# Shaping a nanobody against the helical face of PhnB

A surface rich in alanine offers a binder little to grip: methyl groups and exposed backbone, interspersed here with a few larger hydrophobic and charged side chains. That is the problem posed by this largely helical site on PhnB, a putative bacterial glyoxalase superfamily protein.

Target sequence: MTRTVFALARYEDPAKAIEFLAAAFGFTAHEVSKDDSGAVVHAELLVGDDMIMIGKGQPGGPGIYVAVDDPDAHHDHAKAAGATITMELVDQSYGSREYGCADIEGNTWFFGTYRP

Starting nanobody: QVQLQESGGGLVQPGGSLRLSCAASGSTVSGNSVGWYRQAPGKQREPVAISLSDGYTGYAEPVKGRFTISRDNAQNKVYLQMNSLKPEDTAVYYCWLYDTRTLRSSWGQGTQVTVSS

Folding the sequences together gives this model.
């Protein structure tokens, strides 16, 4: 099955953001595109069996939810790497244990046990 | 080809200390991000200490004040000094390097740390 929908996160400094996302969330670069000056303008990061896209631009798009098996450990991981916790660990009424955070450019992420 | 080799693990009593070492080749510790992660049986790999390329250093809450990450750029090594060890620190410890030029992570094969009476 080919993938059809991909989240796109924009950053003013994609290279720095990718470093943070690797450290905080364990995402790994699959493809990277640079302009003539060597600045990263596009990237594709592996997220478990899925993929997200990184683009150059102003941050502030919709939040991205990522299903994880252990949100408590993930929360501690992200916080240690410099993420700002925006929603404390909580058991949601729809059957998810999750938290929310902001990355170094303020893009919003949620990590939880619920898998739709 | 980036390669990371951990050493310094072993069996230690509660309250003891260990110093883990990670030798890197195929990339440099200087100018890159490095870290130590651990994985206990039946658990996911979790961060212990992270040192980013810009100088940011962060520690997981359970190890703050007890563990210290450091670099030796001349020998291309990363260290983890672990003091006041507790049984819950028992895990396989992995070295991590993020190459800021290639934007790729590399992992070592791990070294076992066991804290037990």
């Amino acid at each position: 099955m080919t993938r059809t929908v991909f989240a796109l996160a924009r950053y003013e400094d994609p290279a720095k953001a990718i470093e943070f996302l690797a450290a905080a969330f364990g995402f790994t670069a699959h493809e990277v595109s640079k302009d003539d000056s060597g600045a990263v303008v596009h990237a594709e990061l592996l997220v478990g069996d899925d993929m997200i896209m990184i683009g150059k631009g102003q941050p502030g798009g919709p939040g991205i939810y990522v299903a994880v098996d252990d949100p408590d450990a993930h929360h501690d991981h992200a916080k240690a790497a410099g993420a700002t916790i925006t929603m404390e660990l909580v058991d949601q009424s729809y059957g998810s244990r999750e938290y929310g955070c902001a990355d170094i450019e303020g893009n919003t992420w949620f990590f939880g046990t619920y898998r739709p | 080809q980036v390669q990371l080799q951990e050493s310094g693990g072993g069996l230690v009593q509660p309250g003891g200390s260990l110093r883990l070492s990670c030798a890197a080749s195929g990339s440099t510790v200087s100018g890159n991000s490095v870290g130590w992660y651990r994985q206990a049986p039946g658990k996911q790999r979790e961060p212990v200490a992270i040192s980013l390329s810009d100088g940011y250093t962060g520690y997981a809450e359970p190890v703050k004040g007890r563990f210290t990450i450091s670099r030796d750029n001349a020998q291309n090594k990363v260290y983890l000094q672990m003091n006041s060890l507790k049984p819950e620190d028992t895990a396989v410890y992995y070295c991590w390097l993020y190459d800021t030029r290639t934007l790729r992570s590399s992992w070592g094969q791990g070294t076992q740390v066991t804290v037990s009476s």

Residues are numbered sequentially along each chain, not by an antibody scheme. All structures and binding changes come from a model's predictions, and none is measured.

At the start, the nanobody's CDR1 meets target Glu19, CDR2 reaches from Lys16 to Gly82, CDR3 covers Ile18 and a neighboring strand, and the framework rests against His77. Each mutant is built on the running best, initially this starting design, and compared with it.

## R104N

R104N makes a poorer predicted binder. Arg104 in CDR3 hydrogen-bonds to the backbone of target Ala29, which the shorter asparagine may not reach. The model cannot place this mutant reliably, so its contacts are unknown.

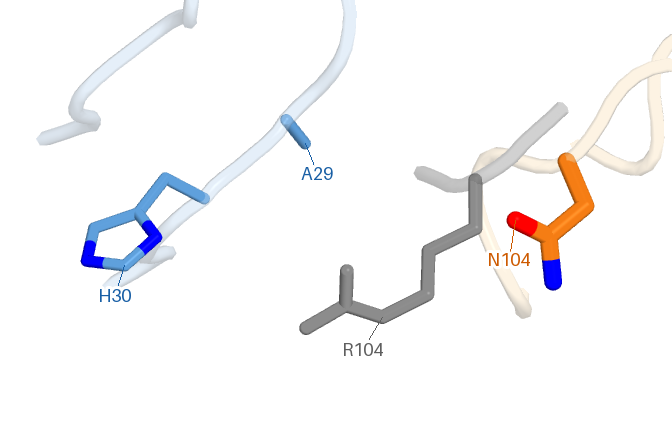
R104N near target Ala29 and His30, with the old side chain gray, the new one orange and target residues blue. In every panel, a dashed line is a polar contact in that particular model; the text counts only contacts that most of the models share.

## L52M, S53K and S105N

With L52M, S53K and S105N, computed binding falls sharply. Binder Leu52 and Ser105 only graze the target, whereas Ser53 in CDR2 hydrogen-bonds to target Glu19 through both backbone and side chain. Losing that serine is a plausible cause, but no dependable complex emerges to check this.

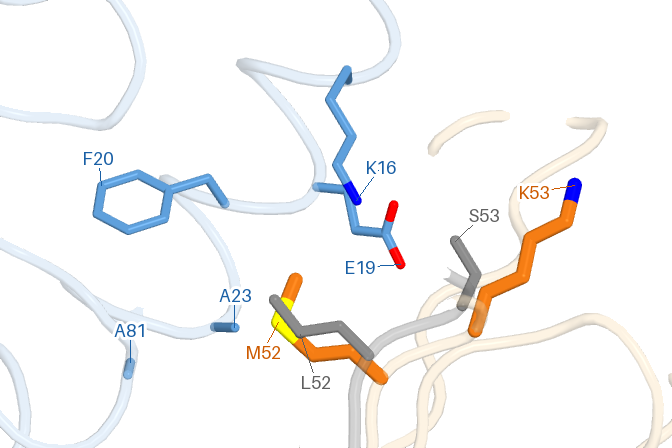
L52M and S53K beside target Lys16, Glu19, Phe20, Ala23 and Ala81.

## S53T

S53T is disfavored by the calculation. Threonine keeps a hydroxyl, but its extra methyl may disturb the geometry of the hydrogen bonds to target Glu19. The mutant's placement is uncertain.

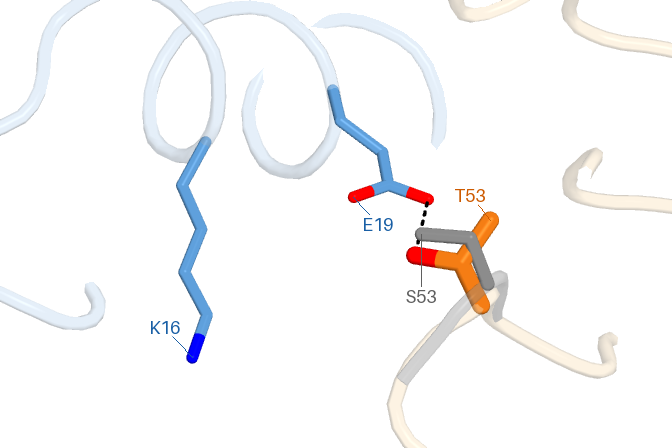
S53T with target Lys16 and Glu19.

## S53N, D54H and L103K

The S53N, D54H and L103K mutant is much less likely to bind, by the model, and has no clear docking position. It alters the partner of target Glu19, removes the carboxylate paired with target Lys16, and puts a charge where leucine lay against target Ile18 and Val32. Any of these could contribute.

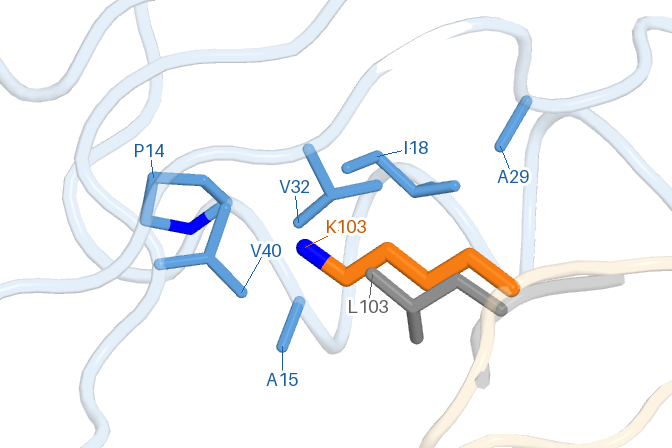
L103K overlaid on the earlier pose, near target Ala15, Ile18 and Val32.

## S33R, S53Y and Y56I

Together, S33R, S53Y and Y56I are predicted to be very damaging. Both serines that hydrogen-bond to target Glu19 become bulky, and binder Tyr56 can no longer bond to the backbone of target Ala80 and Gly82. Crowding seems likely, though the complex is too uncertain to show it.

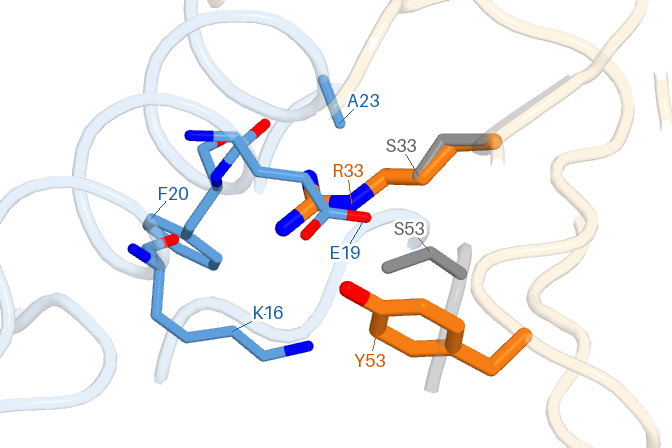
S33R and S53Y overlaid on the earlier pose, near target Lys16, Glu19 and Phe20.

## S33T, T100R and R101K

Computed binding drops steeply for S33T, T100R and R101K. Binder Ser33 bonds to target Glu19, Thr100 brushes the same residue, and Arg101 uses its backbone to hold target Lys34. Without a trustworthy mutant structure, these contacts do not identify the cause.

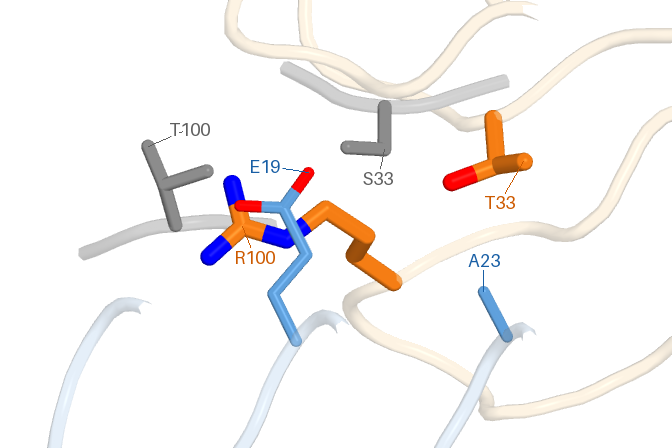
S33T and T100R with target Glu19 and Ala23.

## Y98F

Y98F gives a far better predicted binder and becomes the running best. In CDR3, Phe98 lies against target Ile18, Glu19 and Ala22 just as tyrosine does, so the contacts do not explain the gain. Perhaps the hydroxyl was costly to bury without a hydrogen-bond partner.

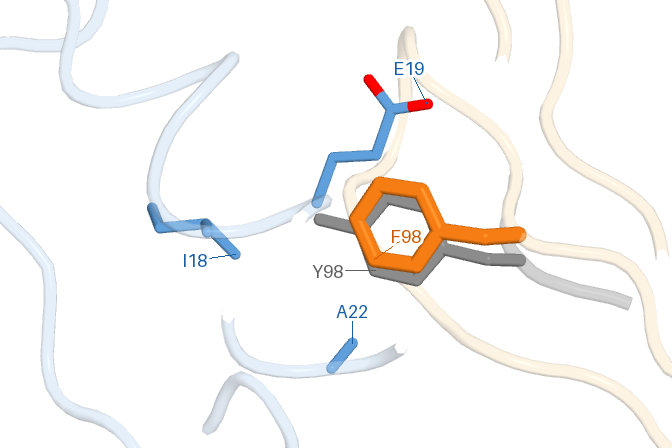
Y98F against target Ile18, Glu19 and Ala22.

## L52Y

L52Y raises computed binding greatly and is carried forward. Where leucine only skims the surface, this CDR2 tyrosine sits against target Glu19, Phe20 and Ala23 and hydrogen-bonds to the Ala81 backbone. A broad ring with a polar tip seems suited to a patch where small side chains leave backbone accessible.

The neighbors adjust too. Binder Glu46 replaces Tyr37 in packing against target His77, binder Ile50 reaches target Ala23, and binder Tyr56 lets go of target Ala80 and Ala81.

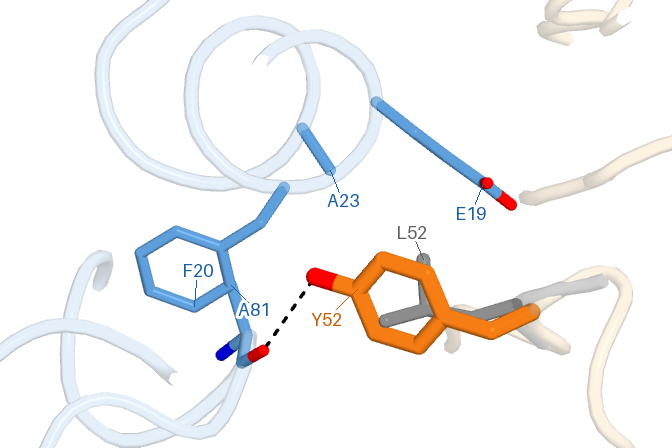
L52Y among target Glu19, Phe20, Ala23 and Ala81.

## S33A, Y56V and G58V

The calculation favors S33A, Y56V and G58V, and all three join the running best. Binder Ala33 still touches target Glu19 without the hydrogen bond, Val56 gives up tyrosine's contact with target Gly82, and Val58 gains packing against target Ala81. Binder Ile50 and Tyr52 lose packing against target Ala23 and Ala81, respectively. The new valine contact may outweigh these losses, but no single substitution can be credited.

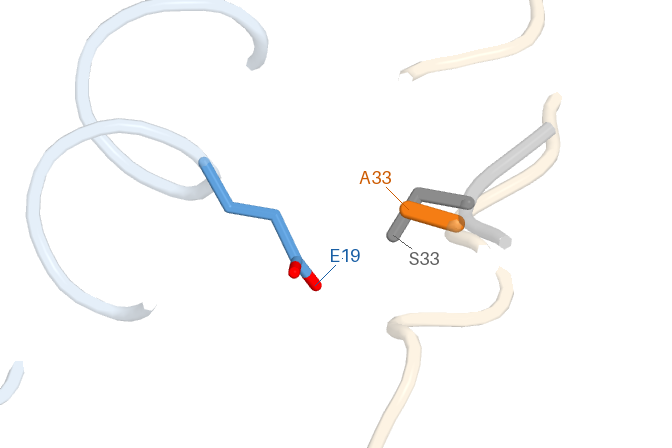
S33A beside target Glu19.

## I50M, S53R and T100Y

I50M, S53R and T100Y make a much poorer predicted binder. The nanobody shifts on the target: position 50 leaves target Ala81, position 53 loses its bonds to target Glu19, and binder Tyr100 only brushes target Phe25, Gly26 and His77. Other CDR2 packing goes too, suggesting that the loop has lost its anchor.

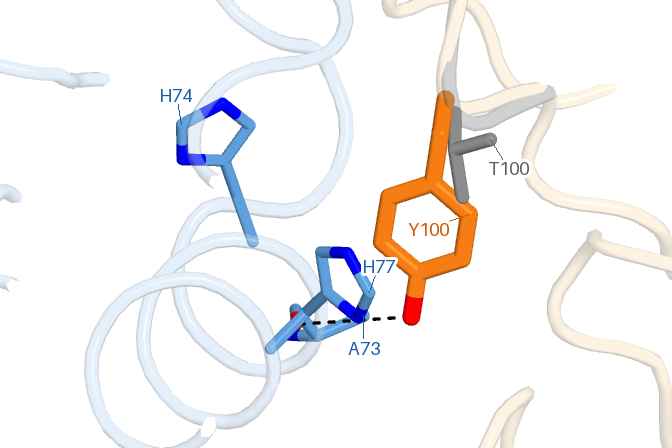
T100Y near target Ala73, His74 and His77, with the old binder overlaid on the new pose.

## D54G

D54G is predicted to be tolerated, with essentially no change, and the running best keeps Asp54. Glycine gives up the salt bridge and most contact with target Lys16. That ion pair apparently contributes little, as often happens when water competes for both charges.

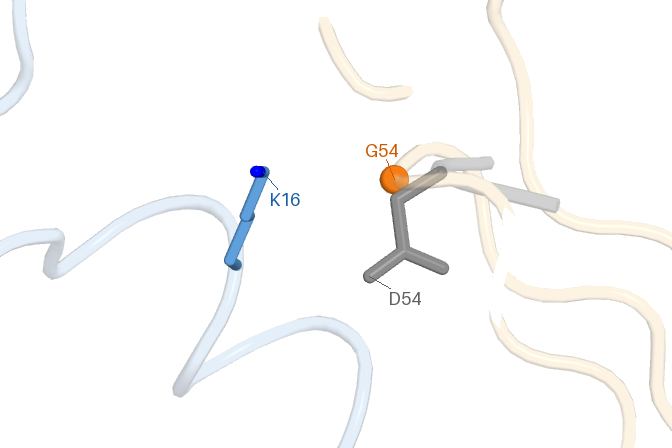
D54G beside target Lys16.

## I50F

With I50F, computed binding goes down. The CDR2 ring keeps contact with target Ala81 and adds Ala23, while binder Gln44 gains a hydrogen bond to target Asp70. These additions do not account for the decline, although the larger ring may fit awkwardly.

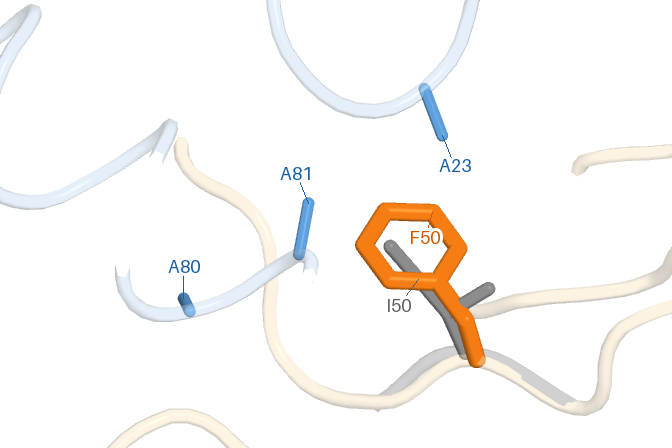
I50F near target Ala23, Ala80 and Ala81.

## Y52N, F98L and R101S

The combination of Y52N, F98L and R101S is strongly disfavored by the calculation, which finds no convincing complex. Both aromatic rings flanking target Glu19 disappear. That seems a likelier cause than the change at binder position 101, whose bond to target Lys34 uses only its backbone.

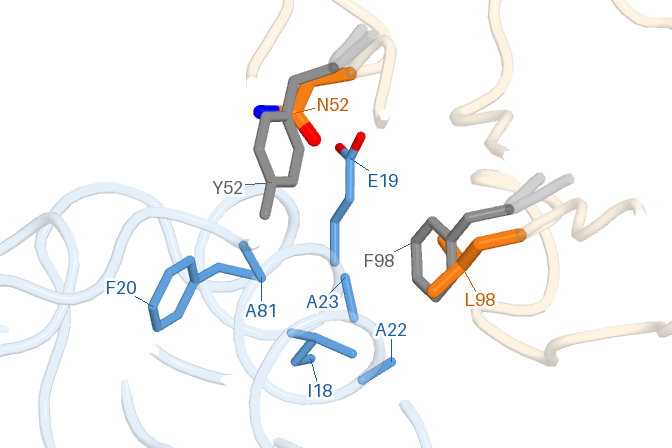
Y52N and F98L with target Ile18, Glu19, Phe20 and Ala81.

## Y52H, V58I and Y59L

By the model, Y52H, V58I and Y59L leave the nanobody far less likely to bind. Binder His52 scarcely reaches target Glu19 and Ala81. Binder Ile58 stays against Ala81, but Ile50 loses it, and Leu59 makes no lasting contact. The missing Tyr52 interactions are the leading suspect.

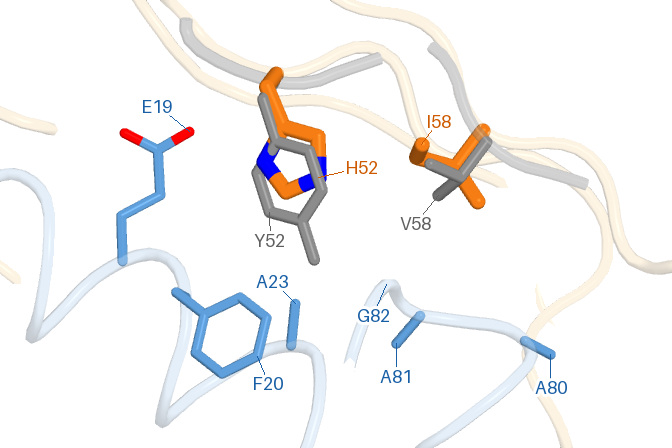
Y52H and V58I near target Glu19, Phe20, Ala23 and Ala81.

## Y52N

Y52N alone sends computed binding far down. Asparagine retains only a glancing contact with target Glu19, losing the ring's packing and the bond to target Ala81. Binder Ile50 and Asp54 also lose packing, so tyrosine may help seat the surrounding loop.

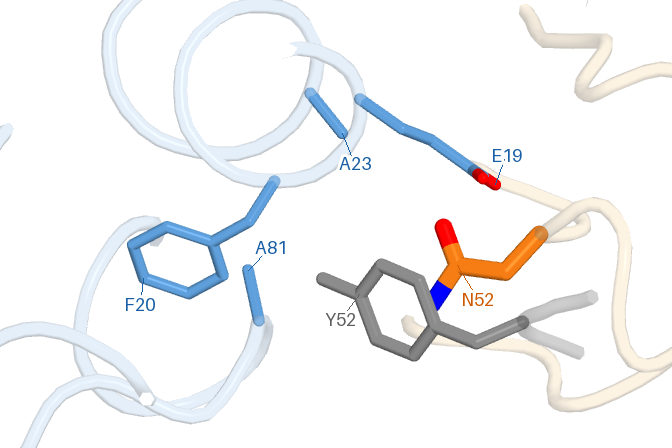
Y52N with target Glu19, Phe20, Ala23 and Ala81.

## S105R

S105R is predicted to be damaging. The CDR3 serine hardly meets target Ala22, while arginine lies against target Gly26 and bonds to its backbone. The contacts leave the loss unexplained; immobilizing a long, charged side chain may cost more than it returns.

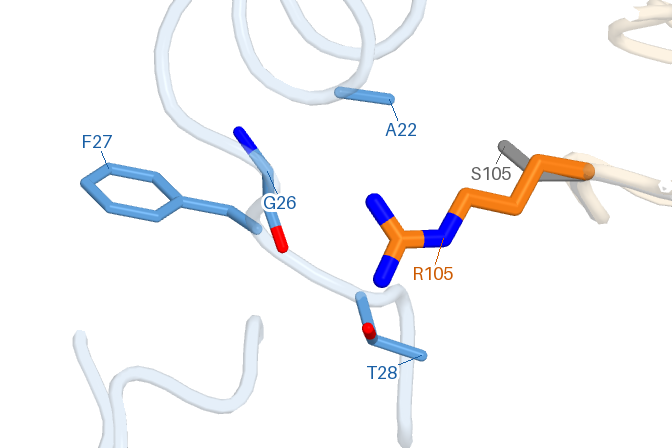
S105R near target Ala22, Gly26, Phe27 and Thr28.

## S53P

S53P yields a far poorer predicted binder, which the model cannot dock with confidence. Proline has neither the backbone NH nor the hydroxyl that serine offers target Glu19, and its ring may also distort CDR2.

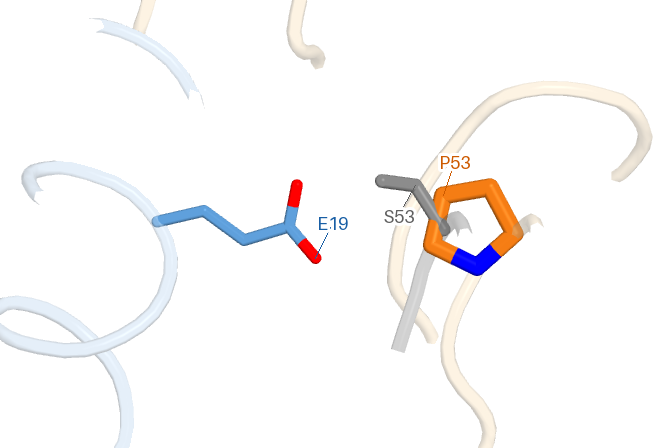
S53P overlaid on the earlier pose beside target Glu19.

## L103P

The calculation heavily disfavors L103P. Proline still meets target Ile18 and Val32, and trades Ala15 for Ala29. So modest an exchange hardly explains the drop, which may reflect shallower packing or a constrained CDR3 backbone.

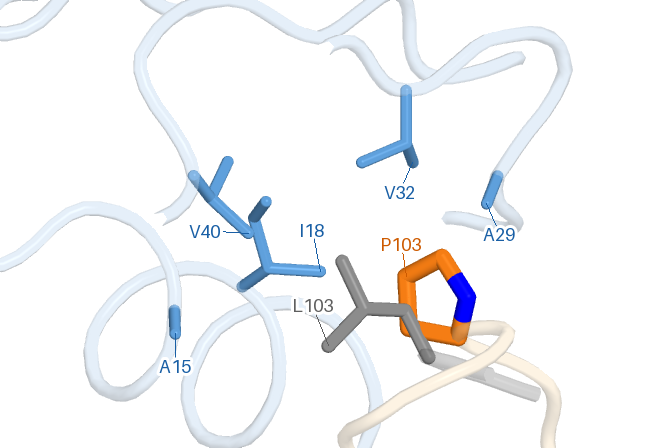
L103P among target Ala15, Ile18, Ala29 and Val32.

## R101Q

R101Q leaves computed binding about level, and the running best keeps Arg101. Glutamine makes the same backbone hydrogen bond to target Lys34, suggesting that arginine's charge matters little here.

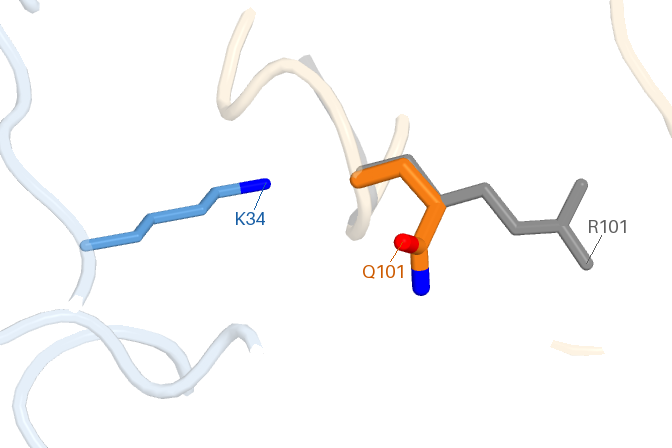
R101Q beside target Lys34.

## The final design: S33A, L52Y, Y56V, G58V and Y98F

The best design overall carries these five substitutions and is a far better predicted binder than the starting nanobody, with a confidently modelled interface.

Final sequence: QVQLQESGGGLVQPGGSLRLSCAASGSTVSGNAVGWYRQAPGKQREPVAISYSDGVTVYAEPVKGRFTISRDNAQNKVYLQMNSLKPEDTAVYYCWLFDTRTLRSSWGQGTQVTVSS

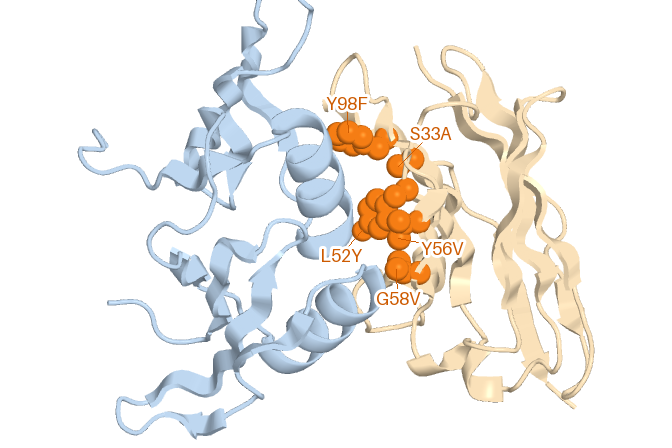
The final complex, with the target pale blue, the binder pale orange and the substituted side chains as orange spheres.

## What this target wants from a binder

The predictions favor aromatic packing around target Glu19, combined with precise hydrogen bonding to it. At binder position 52 they prefer tyrosine, which covers that helix and reaches the target Ala81 backbone. At 98 they prefer phenylalanine to tyrosine, and at 53 serine, for which even threonine is a poorer substitute.

Around this core, the favored binder has Leu103 against target Ala15, Ile18 and Val32, and Ile50 and Val58 against target Ala81. Its Ala33, Val56 and Val58 are supported only as a set. The charges at binder positions 54 and 101 each appear dispensable.

The predictions argue against shrinking Tyr52, replacing Ser53, putting proline at 103, shortening Arg104 to asparagine, or enlarging positions 50 and 105 to phenylalanine and arginine. Those last two add contacts yet lower computed binding, so a new contact alone is no reason to keep a substitution.